Mutating a minibinder against ribosomal protein L13

The target was bacterial 50S ribosomal protein L13.

Target sequence: MTEKRTHIVDAGGKRLGRVASQVAYVLLGKDRTDFSKNTVSNVSVVVENVNDLNISEKKRATKIYDRYSGFHGGRKEESLGELIAKKGVSEALKKAVYNMLPANRLRKNRMKNLIIK

Starting binder sequence: SLEELDAIMDSMEAQLKIDFSILDDLAAADPDSDEARAMRDRIQEIFDKLEPIENIYNAMEEAAEASGEGGHHHH

Computed backbone of the complex, before any changes:
């Protein structure tokens, strides 16, 4: 059994969407000729400097996530800015990557290979 | 302008998603094909090209933040 490969992504000064795309690309193994849609790639993706991601004030205000709908009490929607304030930039990156991975039985396991520092 | 750079980078990120889908199709047929390799190179090129644009955007945003005290309008 070969050791799991490590891919490091420096998030410093980069856009959230580009980093998420890069992470998803590597998590899926698409950057390699031996990738398979039906298996979790033997890779760890380590994202460094996540708190230095460039997320504009405009994007923090305009990107909206649905929290639970049809309910009472305050907003049923959460902005990217609110998500970051509540759960941190790391959670915002995880959510972006999760939404870029295919919605299949492997997605949660692929997310286990994402390490955010 | 910041708006123009933001739109360019959004377009490049959208192109990445399209190219990911194309690569999926190419690799399903033959993961080692010249076509799949060329698509991987194109995807890497897009990532590489984003970095200098991001650097320019960040520098302009920092400059605008430093001068925003004067009440200059944006439009």
């Amino acid at each position: 059994m070969t050791e799991k490969r490590t891919h490091i992504v420096d998030a410093g000064g980069k856009r959230l969407g580009r980093v998420a795309s890069q992470v998803a690309y590597v998590l899926l193994g698409k950057d390699r000729t031996d990738f398979s849609k039906n298996t979790v790639s033997n890779v760890s993706v380590v994202v460094e400097n996540v708190n230095d991601l460039n997320i504009s004030e405009k994007k923090r205000a305009t990107k909206i996530y649905d929290r639970y709908s049809g309910f009472h009490g305050g907003r049923k929607e959460e902005s990217l800015g609110e998500l970051i304030a509540k759960k941190g930039v790391s959670e915002a990156l995880k959510k972006a990557v999760y939404n870029m991975l295919p919605a299949n039985r492997l997605r949660k396991n692929r997310m286990k290979n994402l390490i955010i520092k | 302008s910041l708006e123009e750079l933001d739109a360019i980078m959004d377009s490049m990120e959208a192109q990445l998603k399209i190219d990911f889908s194309i690569l999926d199709d190419l690799a399903a047929a033959d993961p080692d094909s010249d076509e799949a390799r060329a698509m991987r190179d194109r995807i890497q090129e897009i990532f590489d090209k984003l970095e200098p644009i991001e650097n320019i955007y960040n520098a302009m945003e920092e400059a605008a933040e430093a001068s925003g005290e004067g009440g200059h309008h944006h439009h």

All structures and binding changes described here were predicted by computer, and none was measured at the bench.

Grafting D24E/Q44E onto the starting binder improved its predicted grip on the target. In the first helix, Asp24 had formed a salt bridge with the target's Lys30. Glu24 instead paired with target Arg110, hydrogen-bonded to Asn104 and lay against Leu28 and Pro102. In the second helix, Gln44 had lacked a stable partner, whereas Glu44 touched and hydrogen-bonded to target Tyr25. The binder's Glu3 and Asp6 also picked up salt bridges to target Lys58 and Lys59. Acids plausibly suited this basic surface, though neither mutation could be credited alone. The mutant became the template.

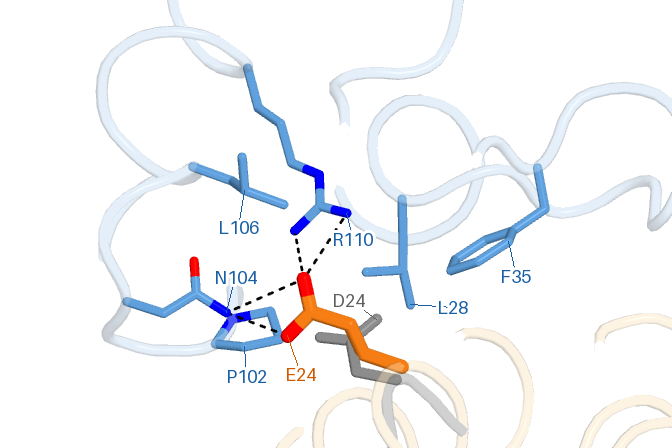
D24E near target Leu28, Pro102, Asn104 and Arg110, with the old binder laid onto the new pose, the old side chain gray, the new one orange and target residues blue. In every panel, a dashed line is a polar contact in that particular model; only those that persist from model to model count as bonds in the text.

D19N/N58R pushed predicted binding upward. Binder position 19, in the first helix, made no lasting contact as either residue. In the second helix, Asn58 had hydrogen-bonded to target Asn54, while the longer Arg58 bonded to the backbone of Gly13. The binder's Glu13 and Glu54 also settled against target Arg15 and Lys14, respectively. Arginine may have secured this end of the helix, but an indirect effect of Asn19 remained possible. Both mutations joined the template.

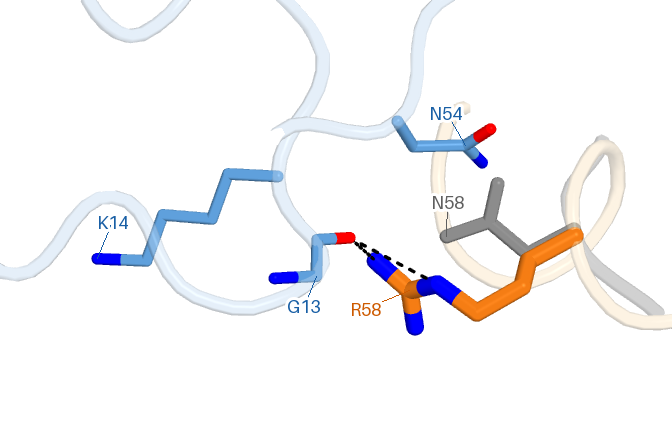
N58R beside target Gly13, Lys14 and Asn54.

The E24D/E51K mutant was expected to bind less avidly than the template. The contacts offered little explanation: Asp24 kept all the partners of Glu24, and Lys51 in the second helix rested on target Arg18 as Glu51 had. Placing a positive charge beside that arginine may have been the cost, although the shorter acid could also have contributed. The template was kept.

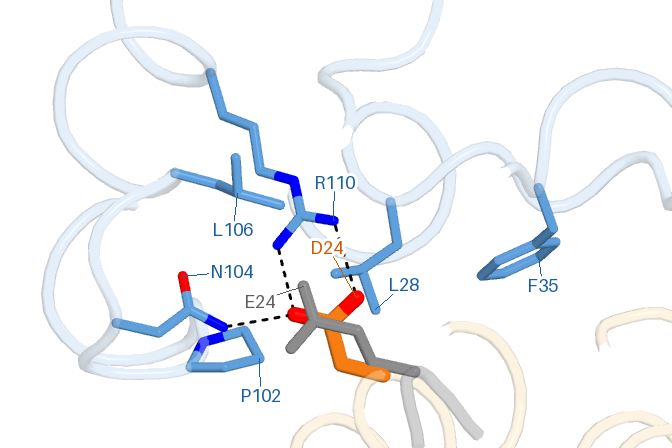
E24D among target Leu28, Pro102, Asn104 and Arg110.

For M9Y/R58L, predicted affinity was far lower than the template's. Met9 in the first helix had lain against target Arg15, whereas Tyr9 hydrogen-bonded to the backbone of Arg18. Leu58, with no side-chain donor, gave up the bond to target Gly13 and only grazed Asn54. The binder's Glu3 and Asp6 lost their salt bridges to target Lys58, Lys59 and Arg15, suggesting that the bulky ring had unsettled the start of the helix. Neither mutation was retained.

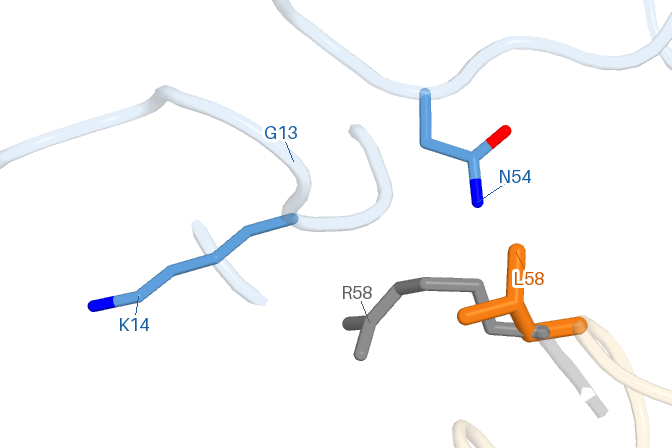
R58L beside target Gly13, Lys14 and Asn54.

Putting D10Q/E44T on the template greatly loosened its modelled grip. Asp10 in the first helix had bridged target Arg15 and Lys59, but neutral Gln10 merely leaned on Arg15, and the nearby salt bridges from binder Glu3 and Asp6 to the target's lysines disappeared. Thr44 still hydrogen-bonded to target Tyr25 but no longer nestled against it. I suspected the lost charge at position 10, though this mutant removed two acids at once. It was set aside.

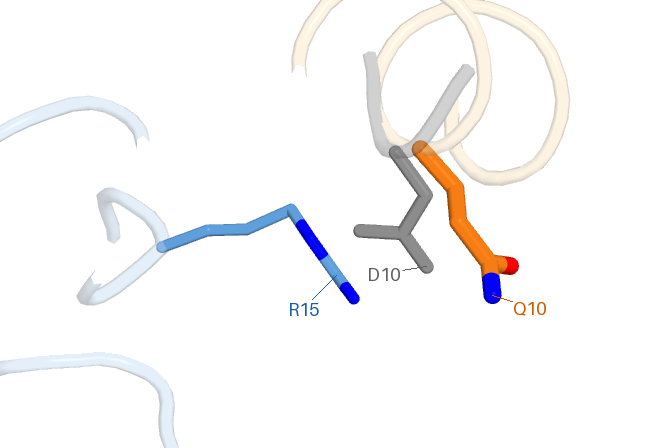
D10Q near target Arg15, with the old binder laid onto the new pose.

F20L/R58Q left predicted binding essentially where it was. Phe20, in the first helix, had covered target Ser21, Ala24, Tyr25, Leu28 and Met100. The smaller Leu20 kept the middle three, while binder Leu16 and Leu23 took up contacts with Ser21 and Tyr25, perhaps compensating. Gln58 only brushed target Gly13 and Asn54, so the hydrogen bond from Arg58 appeared dispensable, at least in this combination. The template stayed unchanged.

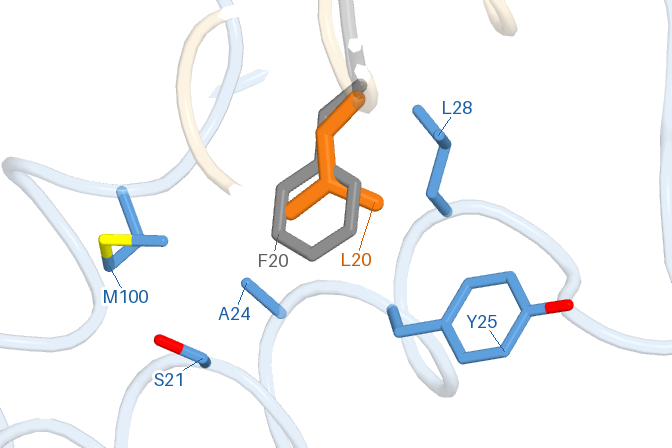
F20L against target Ser21, Ala24, Tyr25, Leu28 and Met100.

The L23A/L50R mutant was predicted to bind far less avidly. It could not be placed on the target with confidence, so there were no new contacts to interpret. In the template, Leu23 of the first helix lay on target Leu28, and Leu50 of the second just reached Arg18. Alanine would have shrunk a hydrophobic contact and arginine would have brought like charges together, and either might have done the damage. Both were dropped.

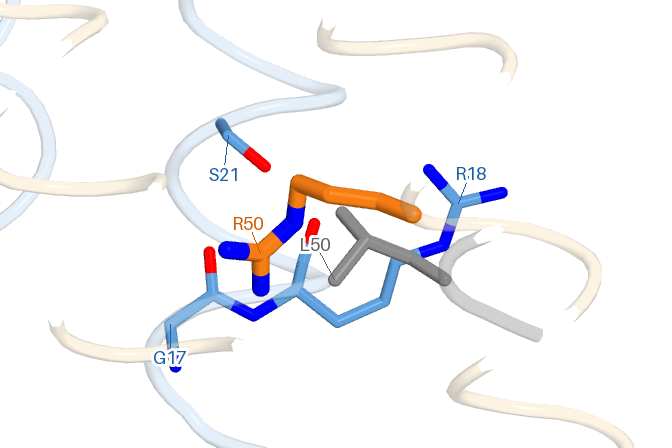
L50R near target Gly17, Arg18 and Ser21.

With D10K/E61N, computed affinity fell far below the template's. Lys10 reversed the charge that had paired with target Arg15 and Lys59, and it scarcely touched Arg15. Asn61, in the second helix, lost the hydrogen bond Glu61 had made to target Asn54. The binder shifted, and its Leu23 and Glu24 came off target Leu28. As with D10Q, the result suggested that this basic patch favored an acid at position 10. The template stood.

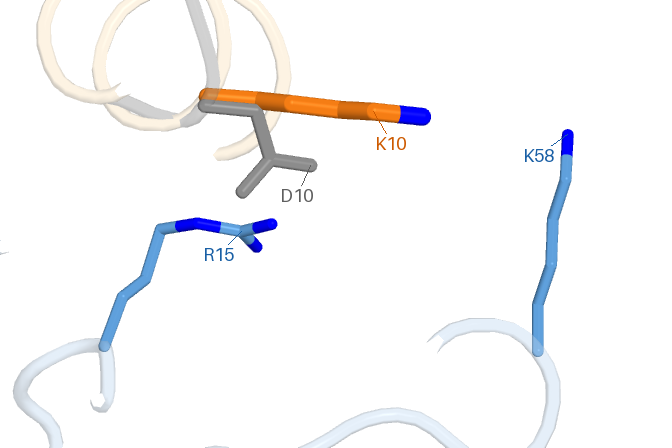
D10K near target Arg15 and Lys58, with the old binder laid onto the new pose.

Grafting F20L/A28E onto the template sharply weakened its predicted hold. Ala28, late in the first helix, had hydrogen-bonded through its backbone to target Lys37, and Glu28 formed a salt bridge with that lysine. However, Leu20 now touched only target Tyr25, and binder Glu3 and Asp6 lost target Lys58 and Lys59. Since F20L had been tolerated alongside R58Q, Glu28 or its combination with Leu20 was the likelier cause, perhaps by drawing the helix out of place. The mutant was discarded.

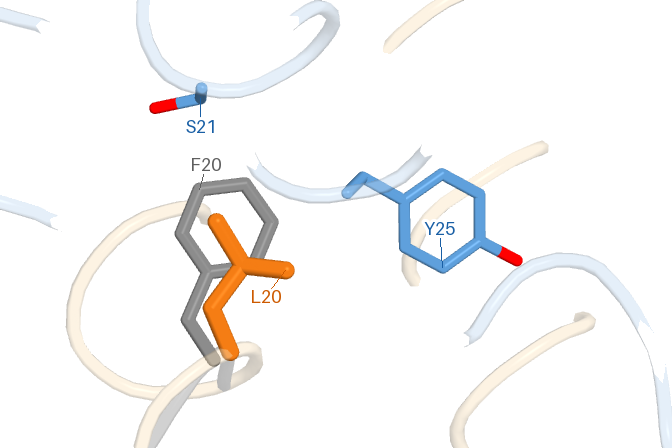
F20L near target Ser21 and Tyr25, with the old binder laid onto the new pose.

L16F/F20M moved predicted binding downward. Leu16, a turn before position 20, had only skimmed target Ser21 and Met100, whereas Phe16 packed against both and against Tyr25. Met20 kept target Ala24, Tyr25 and Leu28 but gave up Ser21 and Met100, and binder Glu13 lost its packing on target Arg15. Moving the ring along the helix thus covered the same patch, but apparently with a poorer fit. Neither mutation was carried forward.

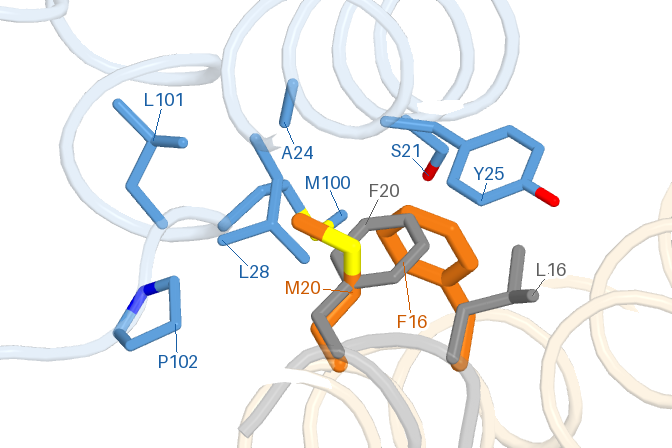
L16F/F20M against target Ser21, Ala24, Tyr25, Leu28 and Met100.

The L23T/F47Y mutant was expected to bind much less avidly than the template. No reliable complex emerged. Threonine put a small polar group where Leu23 had met target Leu28. Phe47, in the second helix, had sat against target Ser21, Gln22 and Tyr25, where an added hydroxyl might have lacked room or a partner. The two effects could not be separated, and the template was kept.

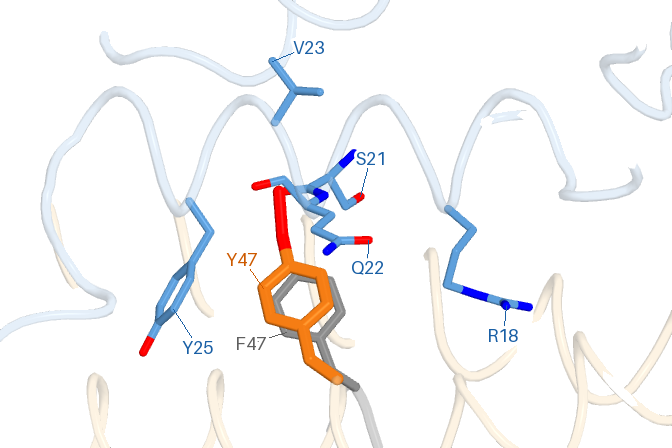
F47Y near target Arg18, Ser21, Gln22 and Tyr25.

For L16M/A27V, modelled affinity was much lower. The mutated sites in the first helix changed little: Met16 rested on target Met100, which Leu16 had grazed, and Val27 touched target Phe35 as Ala27 had. Between them, though, binder Leu23 and Glu24 both lost target Leu28. The branched valine may have propped the helix away from the surface, but the contacts did not settle this. The pair was rejected.

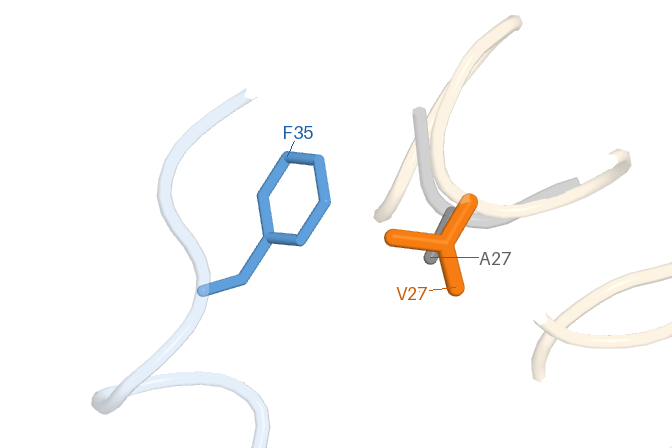
A27V against target Phe35.

Adding P31F/E51T to the template loosened its predicted grip. In the loop between the helices, Pro31 had hardly reached target Arg32, while Phe31 lay against it. Thr51 hydrogen-bonded to target Arg18, where Glu51 had simply packed. Against these gains, binder Ala27 lost target Phe35, and binder Arg40 lost its bonds to the backbone of target Gly29 and Lys30. Proline may have held the loop in a shape that supported those contacts. The template was unchanged.

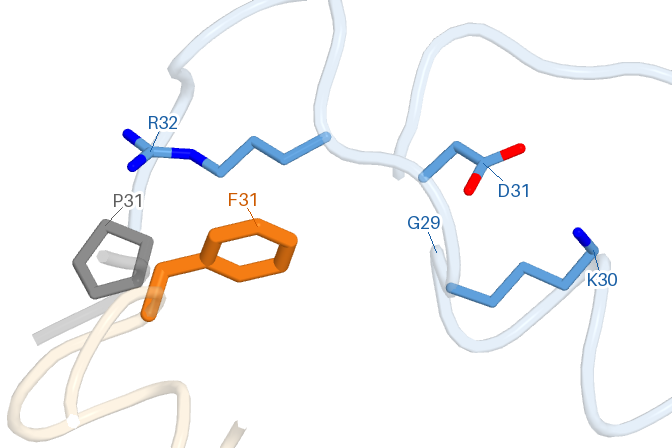
P31F beside target Gly29, Lys30, Asp31 and Arg32.

R40N/E54D drove predicted binding steeply downward. Both mutations shortened side chains in the second helix. Arg40 had bonded to the backbone of target Gly29 and Lys30 and lain against Arg32, whereas Asn40 hydrogen-bonded to Tyr25 instead. Asp54 kept the salt bridge to target Arg18 but lost the packing on Lys14 and Arg15 and the bond to the Arg15 backbone. Reach seemed to matter at one or both sites, and neither mutation was kept.

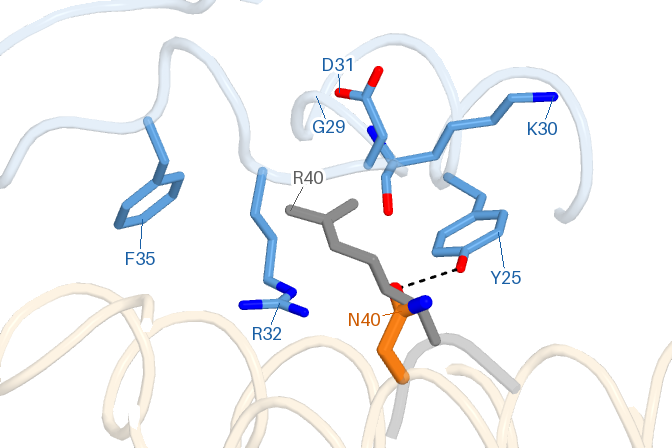
R40N near target Tyr25, Gly29, Lys30 and Arg32.

The E3A/K17T mutant was predicted to bind far more weakly than the template. Ala3 could not replace the salt bridge from Glu3 to target Lys58. Further along the first helix, Lys17 had stretched across target Asn99 and Met100 and hydrogen-bonded to the Asn99 backbone, while the short Thr17 found no steady partner. Binder Asp6 also lost target Lys59. Two anchors had gone together, so their shares of the loss were unclear. The template remained.

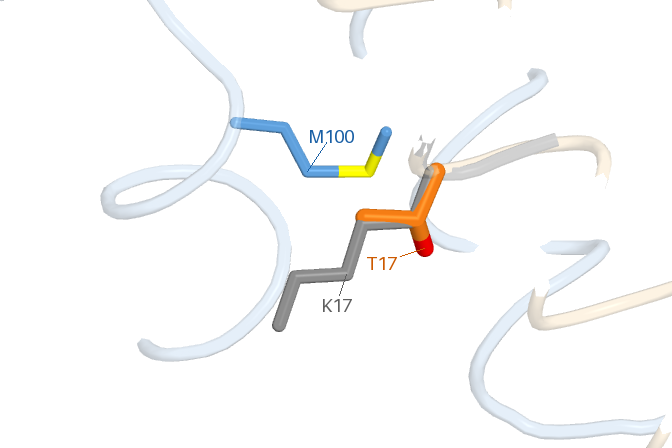
K17T near target Met100, with the old binder laid onto the new pose.

With K17N/F47I, expected affinity was far lower. The mutant had no trustworthy binding pose. Asparagine was probably too short to reproduce the contacts of Lys17 with target Asn99 and Met100, and branched isoleucine lacked the flat face that Phe47 had presented to target Ser21, Gln22 and Tyr25. Both mutations were dropped.

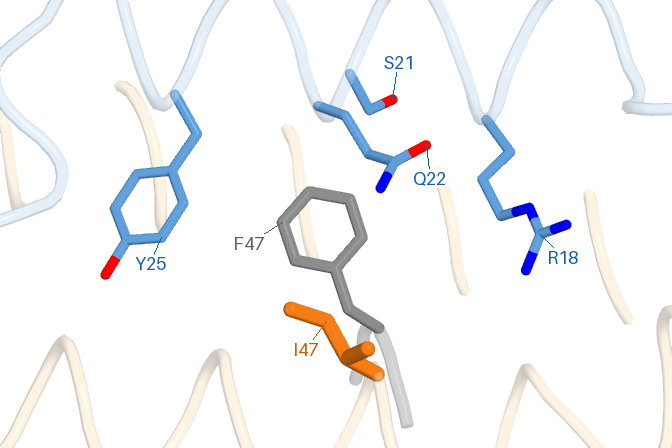
F47I near target Arg18, Ser21, Gln22 and Tyr25, with the mutant laid onto the template's pose.

Grafting R40Y/F47D onto the template severely loosened its predicted grip. Again the placement was too uncertain to read contacts from. Tyrosine lacked the flexible reach and multiple donors that Arg40 had offered the backbone of target Gly29 and Lys30. Aspartate put a small charged group where the Phe47 ring had met target Tyr25, and burying it would presumably have been costly. The mutant was set aside.

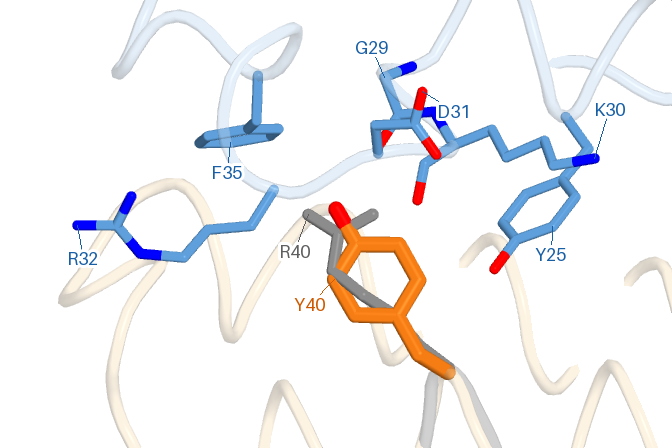
R40Y near target Gly29, Lys30 and Arg32, with the mutant laid onto the template's pose.

E3D/I53T pushed modelled binding upward. Asp3 preserved the salt bridge to target Lys58 with a shorter side chain. Position 53, in the second helix, had no steady target contact as isoleucine or threonine, but its neighbors Leu50 and Glu54 now packed against target Arg18. The smaller residue may have let that helix settle closer, or the shorter acid may have adjusted the fit. This mutant became the template.

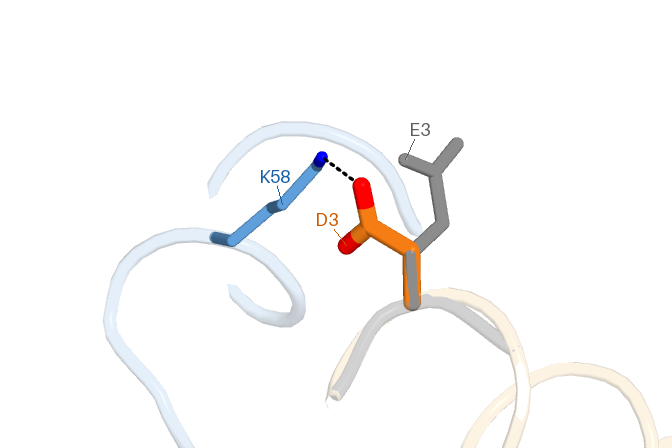
E3D beside target Lys58.

The F47Y/L50R mutant was expected to bind far less avidly than this template. The binder adopted a different pose. Tyr47 kept target Tyr25 but traded Ser21 and Gln22 for Leu28, and Arg50 lay on target Ser21 and Tyr25, away from the Arg18 that Leu50 had touched. Repulsion between the arginines could have contributed, as could the added hydroxyl. Each mutation had already appeared in a mutant with a large predicted loss, but neither was ever tested alone. Both were rejected.

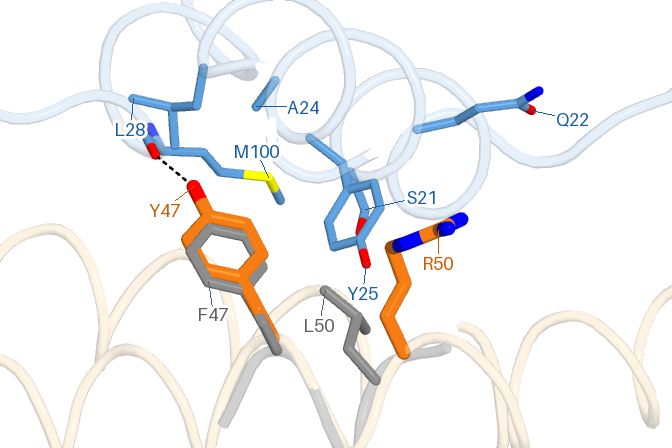
F47Y/L50R near target Ser21, Gln22, Tyr25 and Leu28, with the old binder laid onto the new pose.

The best design overall carried E3D/D19N/D24E/Q44E/I53T/N58R. It was predicted to bind far better than the starting binder, with a confidently modelled interface.

Final binder sequence: SLDELDAIMDSMEAQLKINFSILEDLAAADPDSDEARAMRDRIEEIFDKLEPTENIYRAMEEAAEASGEGGHHHH

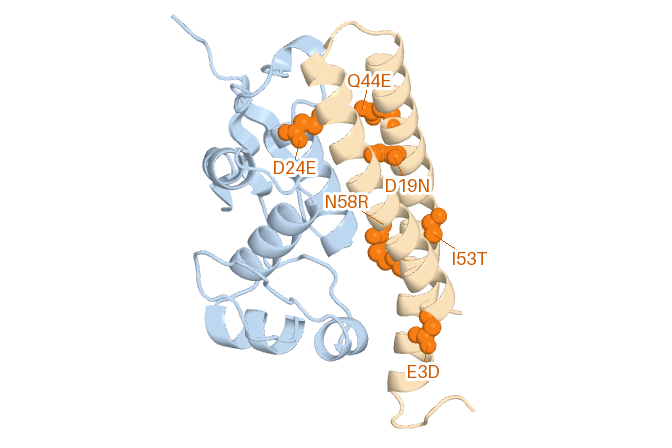
The final complex, with the target pale blue, the binder pale orange and side chains that differ from the start shown as orange spheres.

Because mutations always came in pairs, the preferences of individual positions remained inferences. Overall, the predictions favored a hydrophobic center flanked by acids. The center comprised binder Phe20, Leu23 and Phe47, covering the target surface around Ser21, Tyr25 and Leu28. Leucine could stand in at position 20 in one setting, whereas every mutant that replaced Leu23 or Phe47 fared far worse. Acids at binder positions 3, 6, 10 and 13 matched target Arg15, Lys58 and Lys59, with Glu24 facing target Arg110, Glu44 bonding to Tyr25 and Glu54 pairing with Arg18.

Long side chains were favored where the target offered exposed backbone: binder Lys17 for target Asn99, Arg40 for Gly29 and Lys30, and Glu54 for Arg15. Binder Arg58 played a similar role at target Gly13 but seemed less essential. The predictions argued against shortening the side chains at 17, 40 and 54, removing the acid at 10, or placing positive charge at 50 or 51 beside target Arg18. They also favored keeping the binder's Ala27, Ala28 and Pro31, since larger residues there made local contacts while others were lost elsewhere on the interface.